# Nanobody Mutants Against a Bacteroidia Bacteriocin

The target, a bacteriocin from Bacteroidia: MNILKKSIAPITDKAWEEITDRTKQIMGTYLTARKFVDIEGPTGLEQGGISTGRLIVPENQSDDGVNYGIREMLPFIEIRKPFELDLWELDNIERGAKDVDLTPLEEAVKEVAFFEEKVIYEGFEPIKIKGMKQAAENPSVEIPKSTNAFLKELGKQIMQLCQNGVEGPYSLVISAAEWLELVKLSEGYPIQKQLTEILGGQLIINQSNKLSFLVSERGGDYELVQGQDITLGYDTHDTQNVKLYLTASFTFRVLSPEAVVVFESKRSD

The starting nanobody, numbered sequentially along its chain: QLQLVESGGGLVQAGGSMRLSCAASRNAIFGTMGWHRQAPGKQRELVAKIRRGYIKYADSVKGRFTISRDNTKNTVYLQMNSLKVEDTAVYYCAALSKESYIWVWGQGTQVTVSS

Co-folded model of the target and the binder:
Amino acid sequence: MNILKKSIAPITDKAWEEITDRTKQIMGTYLTARKFVDIEGPTGLEQGGISTGRLIVPENQSDDGVNYGIREMLPFIEIRKPFELDLWELDNIERGAKDVDLTPLEEAVKEVAFFEEKVIYEGFEPIKIKGMKQAAENPSVEIPKSTNAFLKELGKQIMQLCQNGVEGPYSLVISAAEWLELVKLSEGYPIQKQLTEILGGQLIINQSNKLSFLVSERGGDYELVQGQDITLGYDTHDTQNVKLYLTASFTFRVLSPEAVVVFESKRSD
Amino acid sequence: QLQLVESGGGLVQAGGSMRLSCAASRNAIFGTMGWHRQAPGKQRELVAKIRRGYIKYADSVKGRFTISRDNTKNTVYLQMNSLKVEDTAVYYCAALSKESYIWVWGQGTQVTVSS
């Protein structure tokens, strides 16, 4: 038995397989930042953070006393998202049901995926993690209101990245709302193909927030560091329900603030 | 379902060489493949990883190990030269799944370096 305690859950092997497969399916739908960031680890449960390699030395220390510096660390966030599944419904998997209701799992997985995405894109204030928005060195760019203007602005921003030594291939992370609007405005114009030709990399649809980014896929610029990758654990059960949880541990940093361009929408919704 | 199968492990004398292979069951890898190892009583550690042209090695293996990749065969290789007794471990292949964007691990292959 390990810390996840899955082996003592009142859940059959087939039910665990269904739960795991559905979890992976939902992760594949909602995780976007992992498509372009560097991923370090997973290193396991014993690592609680990473060292940046820097020493912070407070000013105005006494010449006569013991002086000190504080090693800079990025602590891991460790998350736990509880949810419940109906035991009779899970048993329907053994009866051959193909339409088992896993809605509580699906919602929990979506929430965990969006939490990771929000930390990466927007940061995490309680431990001062800077997300891509806060770390970006380039001025933010308002999303143009026409397809042609957007393509021109994207080309301009790519050229500015090149001039600052940030080579490609590049990828565009675009919010789902902005992508829908861009497709409507294009009215059959092959916008997706033109975007990928200009970028050299990927067009990535972000469902977690309203932010859009131009990023580089060259490597070395953005780093997700994992202790434990997203997984399931068992908490408890009664006669009707089993309580499970999703867990993960990670931290994030932008190593190259010059490699991020933020596109912002002025749309109120 | 994406599966990773390691091969090429075994017993080798110190100073010798060995090549590990890791084959993916299908073309479902997103970008990154790599090797990790776990010696008895120690934590699993990164040995080498490769994404496109970006390669990273652990400091303990730099200059001795070489990672390479054959995208047409969905296979990653680890060439291990100048092996030391300290390299004795179970070696695991890992890849990021393009279906879920979480890590998939192989079963591991034992490498034993005798003096």

All structures and changes in binding described here were computational predictions, and none was checked by experiment.

## Arginine in place of Ile102

The mutant with arginine in place of Ile102, in the binder's CDR3 loop, was a poorer predicted binder than the starting design. Isoleucine had rested against the target's Lys24 and Asp229, whereas the mutant could not be placed reliably. A positive charge beside Lys24 may have been unfavorable, even with an aspartate nearby. The starting sequence remained the working design.

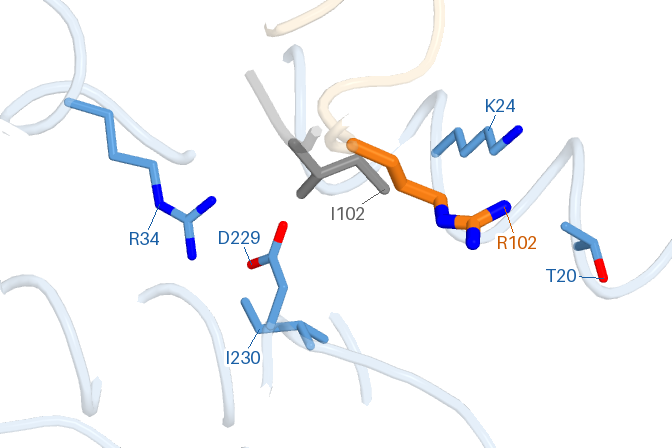
Arginine (new side chain, orange) in place of Ile102 (old, gray), overlaid on the earlier pose, with target Lys24, Arg34 and Asp229 in blue. Throughout, dashed lines are the polar contacts of just the one model drawn; the text goes by what most predictions agree on, which may be fewer bonds.

## Lysine in place of Arg52, phenylalanine in place of Ile102

Lysine in place of Arg52 in CDR2, combined with phenylalanine in place of Ile102, was predicted to diminish binding. Arg52 had formed a salt bridge with target Glu217. Lysine kept the charge with less reach, while phenylalanine put a rigid ring where isoleucine had packed. No dependable model of the complex emerged, and neither mutation could be blamed alone. Both were dropped.

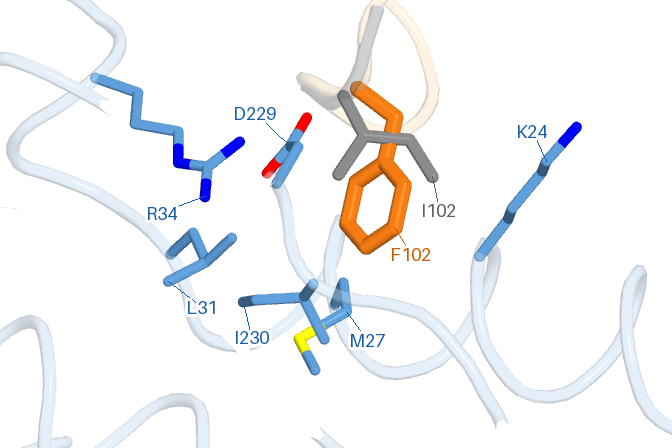
Phenylalanine in place of Ile102, with target Lys24, Met27, Asp229 and Ile230.

## Leucine in place of Tyr101

With leucine in place of Tyr101 in CDR3, the modelled interaction got much stronger. Like tyrosine, leucine lay against target Leu31, Arg34 and Lys35, and its backbone hydrogen-bonded to Arg34. It no longer touched target Gly28, which instead formed a backbone-to-backbone hydrogen bond with binder Ser100. The smaller hydrophobic side chain probably let the loop settle against the target helix. This mutant became the working design.

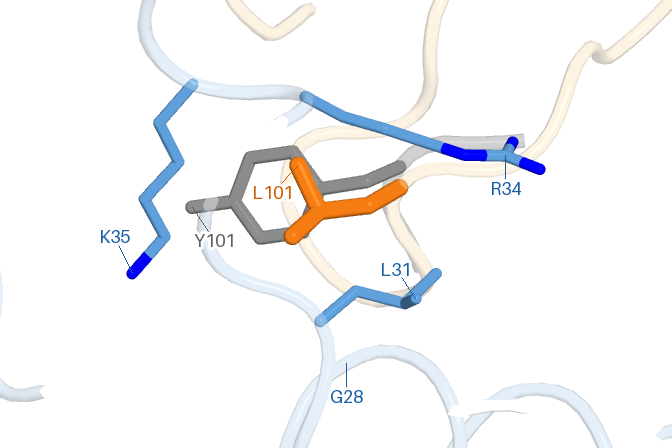
Leucine in place of Tyr101, with target Gly28, Leu31, Arg34 and Lys35.

## Leucine in place of Ser100

Leucine in place of Ser100 in CDR3 was predicted to destabilize the complex severely. Serine had sat against target Lys24 while making the backbone bond to Gly28. The mutant had no trustworthy bound arrangement, perhaps because so close an approach to the helix left little room for bulk. Serine stayed.

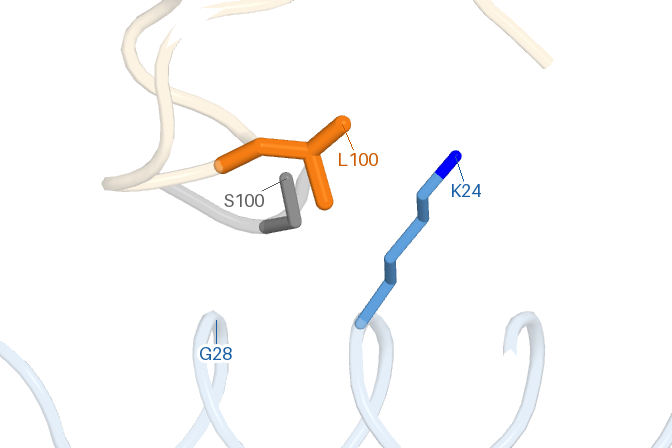
Leucine in place of Ser100, overlaid on the earlier pose, with target Lys24 and Gly28.

## Leucine in place of Arg52

Leucine in place of Arg52 left predicted binding essentially unchanged. The salt bridge to target Glu217 gave way to a glancing contact, suggesting that it had contributed little. Charge pairs often gain only about as much as they pay to shed water. The working design kept arginine.

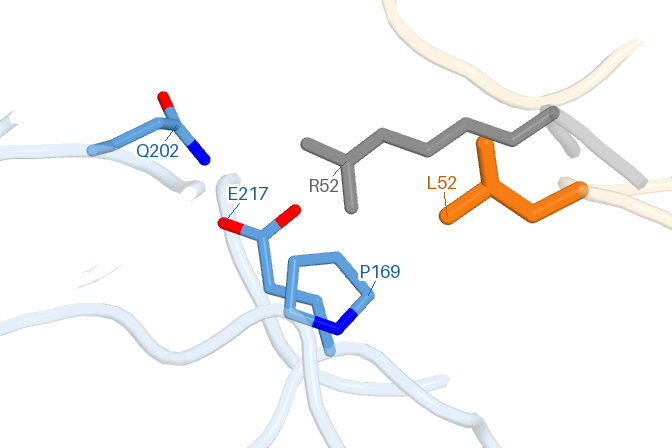
Leucine in place of Arg52, with target Pro169, Gln202 and Glu217.

## Tyrosine in place of Gly31

Tyrosine in place of Gly31, in CDR1, was predicted to boost binding. Glycine had made no lasting contact, but tyrosine leaned on target Lys35 and Gln202 and hydrogen-bonded to the latter. This apparently outweighed the loss of contact between binder Phe30 and target Lys35, and between binder Ile102 and target Lys24. Tyr31 joined Leu101 in the working design.

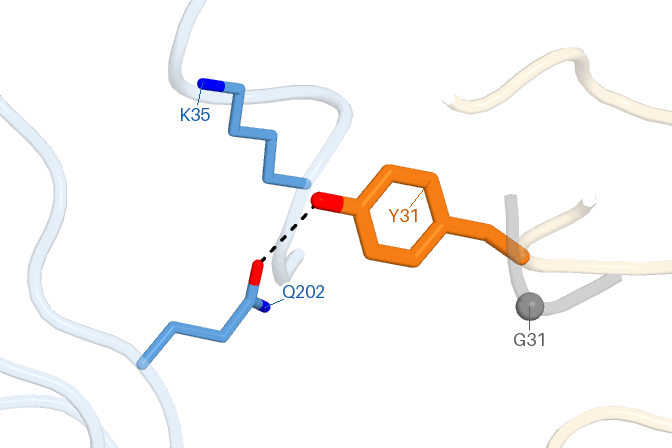
Tyrosine in place of Gly31, with target Lys35 and Gln202.

## Glutamine in place of Leu101

Glutamine in place of Leu101 made a far poorer predicted binder. Leucine had nestled among target Leu31, Arg34 and Lys35, while the mutant's position on the target was uncertain. Arginine and lysine have long hydrocarbon stems beneath their charged tips, so this patch probably suited a nonpolar side chain better than an amide of similar size. Leucine was retained.

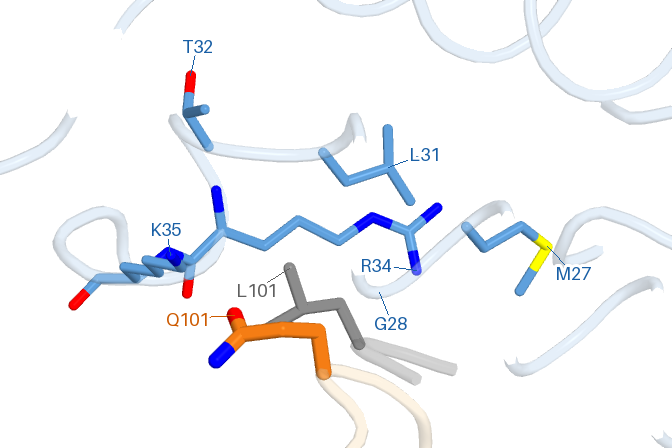
Glutamine in place of Leu101, with target Gly28, Leu31, Arg34 and Lys35.

## Lysine in place of Arg51

The modelled interaction got weaker with lysine in place of Arg51 in CDR2. Arginine had hydrogen-bonded to the backbone of target Lys35, and lysine bonded to that of Val37 instead. Since the charge was unchanged, arginine's reach and broad guanidinium group were the likely advantage. Arg51 stayed.

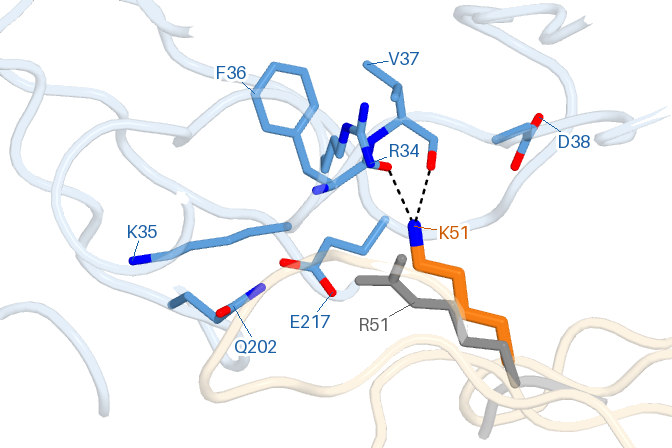
Lysine in place of Arg51, with target Lys35, Val37 and Glu217.

## Phenylalanine in place of Tyr31

Phenylalanine in place of Tyr31 was predicted to diminish binding sharply. The ring still met target Lys35, but both the hydrogen bond and the packing with Gln202 disappeared. These side chains differ only by a hydroxyl, which therefore seemed to anchor the ring at Gln202. Tyrosine was kept.

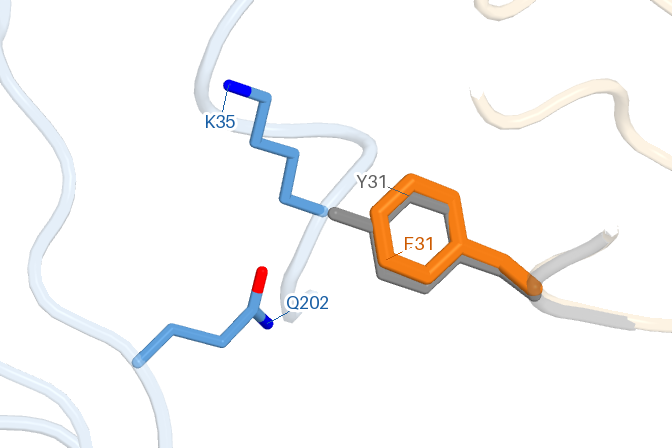
Phenylalanine in place of Tyr31, with target Lys35 and Gln202.

## Alanine in place of Ser100

Alanine in place of Ser100 gave a poorer predicted binder. It preserved the contact with target Lys24 but lost the backbone bond to Gly28. Elsewhere, binder Arg51 gained hydrogen bonds to the backbones of target Arg34 and Val37, and binder Arg52 reached target Gln202, without making up the difference. Small size was evidently not enough, and serine's hydroxyl may have helped shape the loop. The mutation was set aside.

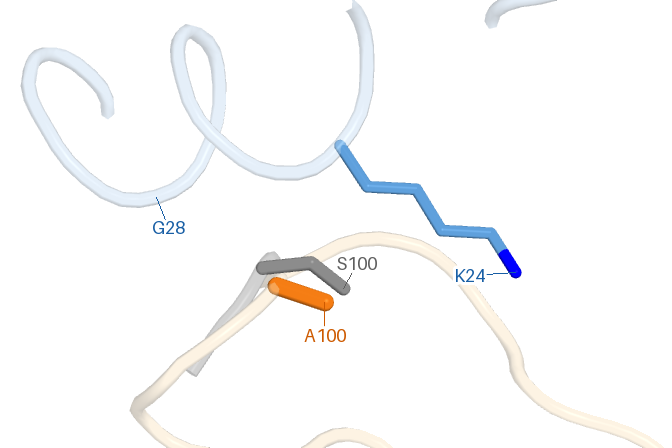
Alanine in place of Ser100, with target Lys24 and Gly28.

## Tyrosine in place of Trp103

Tyrosine in place of Trp103 in CDR3 was predicted to destabilize the complex. Tryptophan had spanned target Ile39, Pro42 and Asp229, with a hydrogen bond to Gln226 and another from its backbone to Asp229. Tyrosine kept only the Ile39 contact. Hydrogen bonds from binder Gln43 to target Glu46 and from binder Lys49 to the target's Ile39 backbone also vanished, suggesting that the larger indole helped seat the surrounding interface. Tryptophan remained.

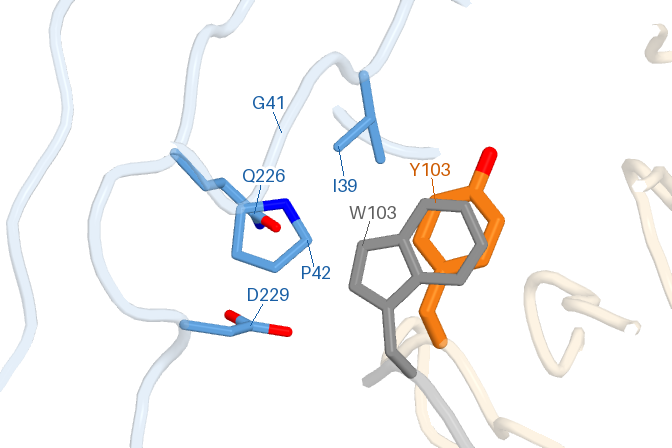
Tyrosine in place of Trp103, with target Ile39, Pro42, Gln226 and Asp229.

## Tyrosine in place of Arg51, arginine in place of Ser100

With tyrosine in place of Arg51 and arginine in place of Ser100, the modelled interaction got much weaker. The original residues had bonded to the target backbone at Lys35 and Gly28, respectively, and the mutant found no convincing fit. Crowding at position 100 would agree with the leucine result there, but the two effects could not be separated. Neither mutation was carried forward.

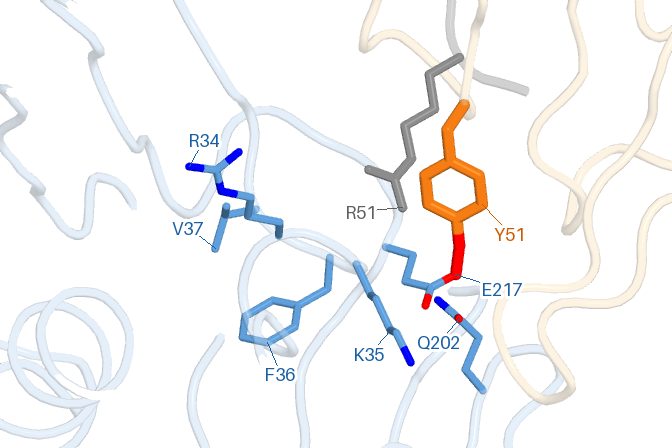
Tyrosine in place of Arg51, with target Lys35, Val37, Gln202 and Glu217.

## Serine in place of Tyr31, glycine in place of Ile102

Serine in place of Tyr31 together with glycine in place of Ile102 produced a much poorer predicted binder. In the working design, Tyr31 had engaged target Lys35 and Gln202, and Ile102 had lain against target Met27 and Asp229. The mutant's contacts were too uncertain to interpret. Serine was probably too short to stand in for tyrosine, and glycine offered no side chain to pack, though either or both could have been responsible. Both were discarded.

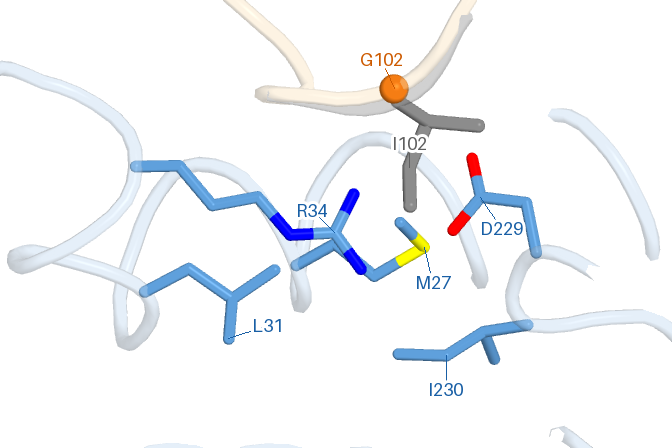
Glycine in place of Ile102, with target Met27, Asp229 and Ile230.

## Valine in place of Leu96, leucine in place of Ile102

Valine in place of Leu96 and leucine in place of Ile102, both in CDR3, were together predicted to stabilize the complex. Valine preserved the contact with target Ile39. Binder Leu102 still touched target Met27 but exchanged Asp229 for Lys24 and Ile230. Its different branching may have found a more hydrophobic seat, although neither mutation was tried alone. Both entered the working design.

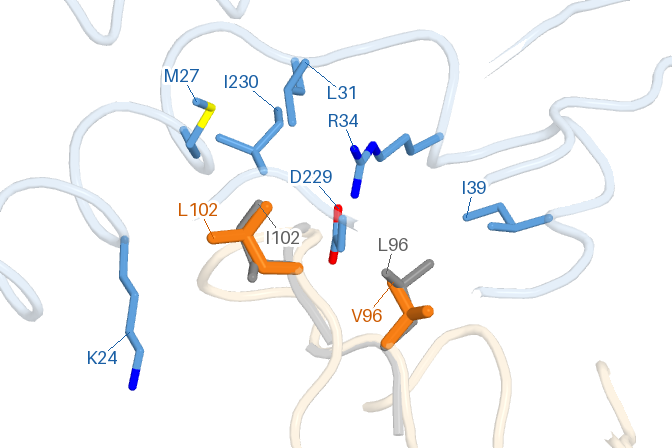
Valine in place of Leu96 and leucine in place of Ile102, with target Lys24, Met27, Ile39 and Ile230.

## The resulting design

The best design overall carried Tyr31, Val96, Leu101 and Leu102. It was a far better predicted binder than the start, and its interface was modelled with confidence.

Its sequence: QLQLVESGGGLVQAGGSMRLSCAASRNAIFYTMGWHRQAPGKQRELVAKIRRGYIKYADSVKGRFTISRDNTKNTVYLQMNSLKVEDTAVYYCAAVSKESLLWVWGQGTQVTVSS

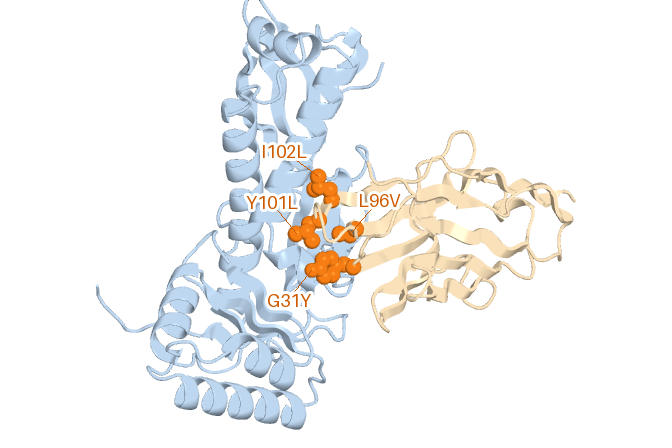
The whole final complex, with the target pale blue, the binder pale orange and the side chains that differ from the start as orange spheres.

## What the predictions favored

In CDR3, the predictions favored medium-sized aliphatic side chains: leucine at 101 against target Leu31, Arg34 and Lys35, and, as a pair, leucine at 102 against Lys24, Met27 and Ile230 with valine at 96 against Ile39. Position 100 did best as serine, with its backbone bonded to target Gly28. Position 103 did best as tryptophan, which combined broad packing with a hydrogen bond to target Gln226.

Outside that loop, they favored tyrosine at 31, offering both a ring and a hydroxyl to target Gln202, and arginine at 51, reaching the target backbone at Lys35. The salt bridge from binder Arg52 appeared dispensable. Binder Lys49 and Lys56 paired with target Glu40, and binder His36, Gln43, Tyr54 and Trp105 added contacts, but these positions were never varied.

The changes to avoid, on these predictions, were tyrosine or glutamine at 101, arginine at 102, bulk or loss of the hydroxyl at 100, and a smaller ring at 103. Phenylalanine and glycine at 102 were suspect only from double mutants. Even conservative swaps, such as phenylalanine at 31 or lysine at 51, lowered predicted binding where they removed or redirected a hydrogen bond.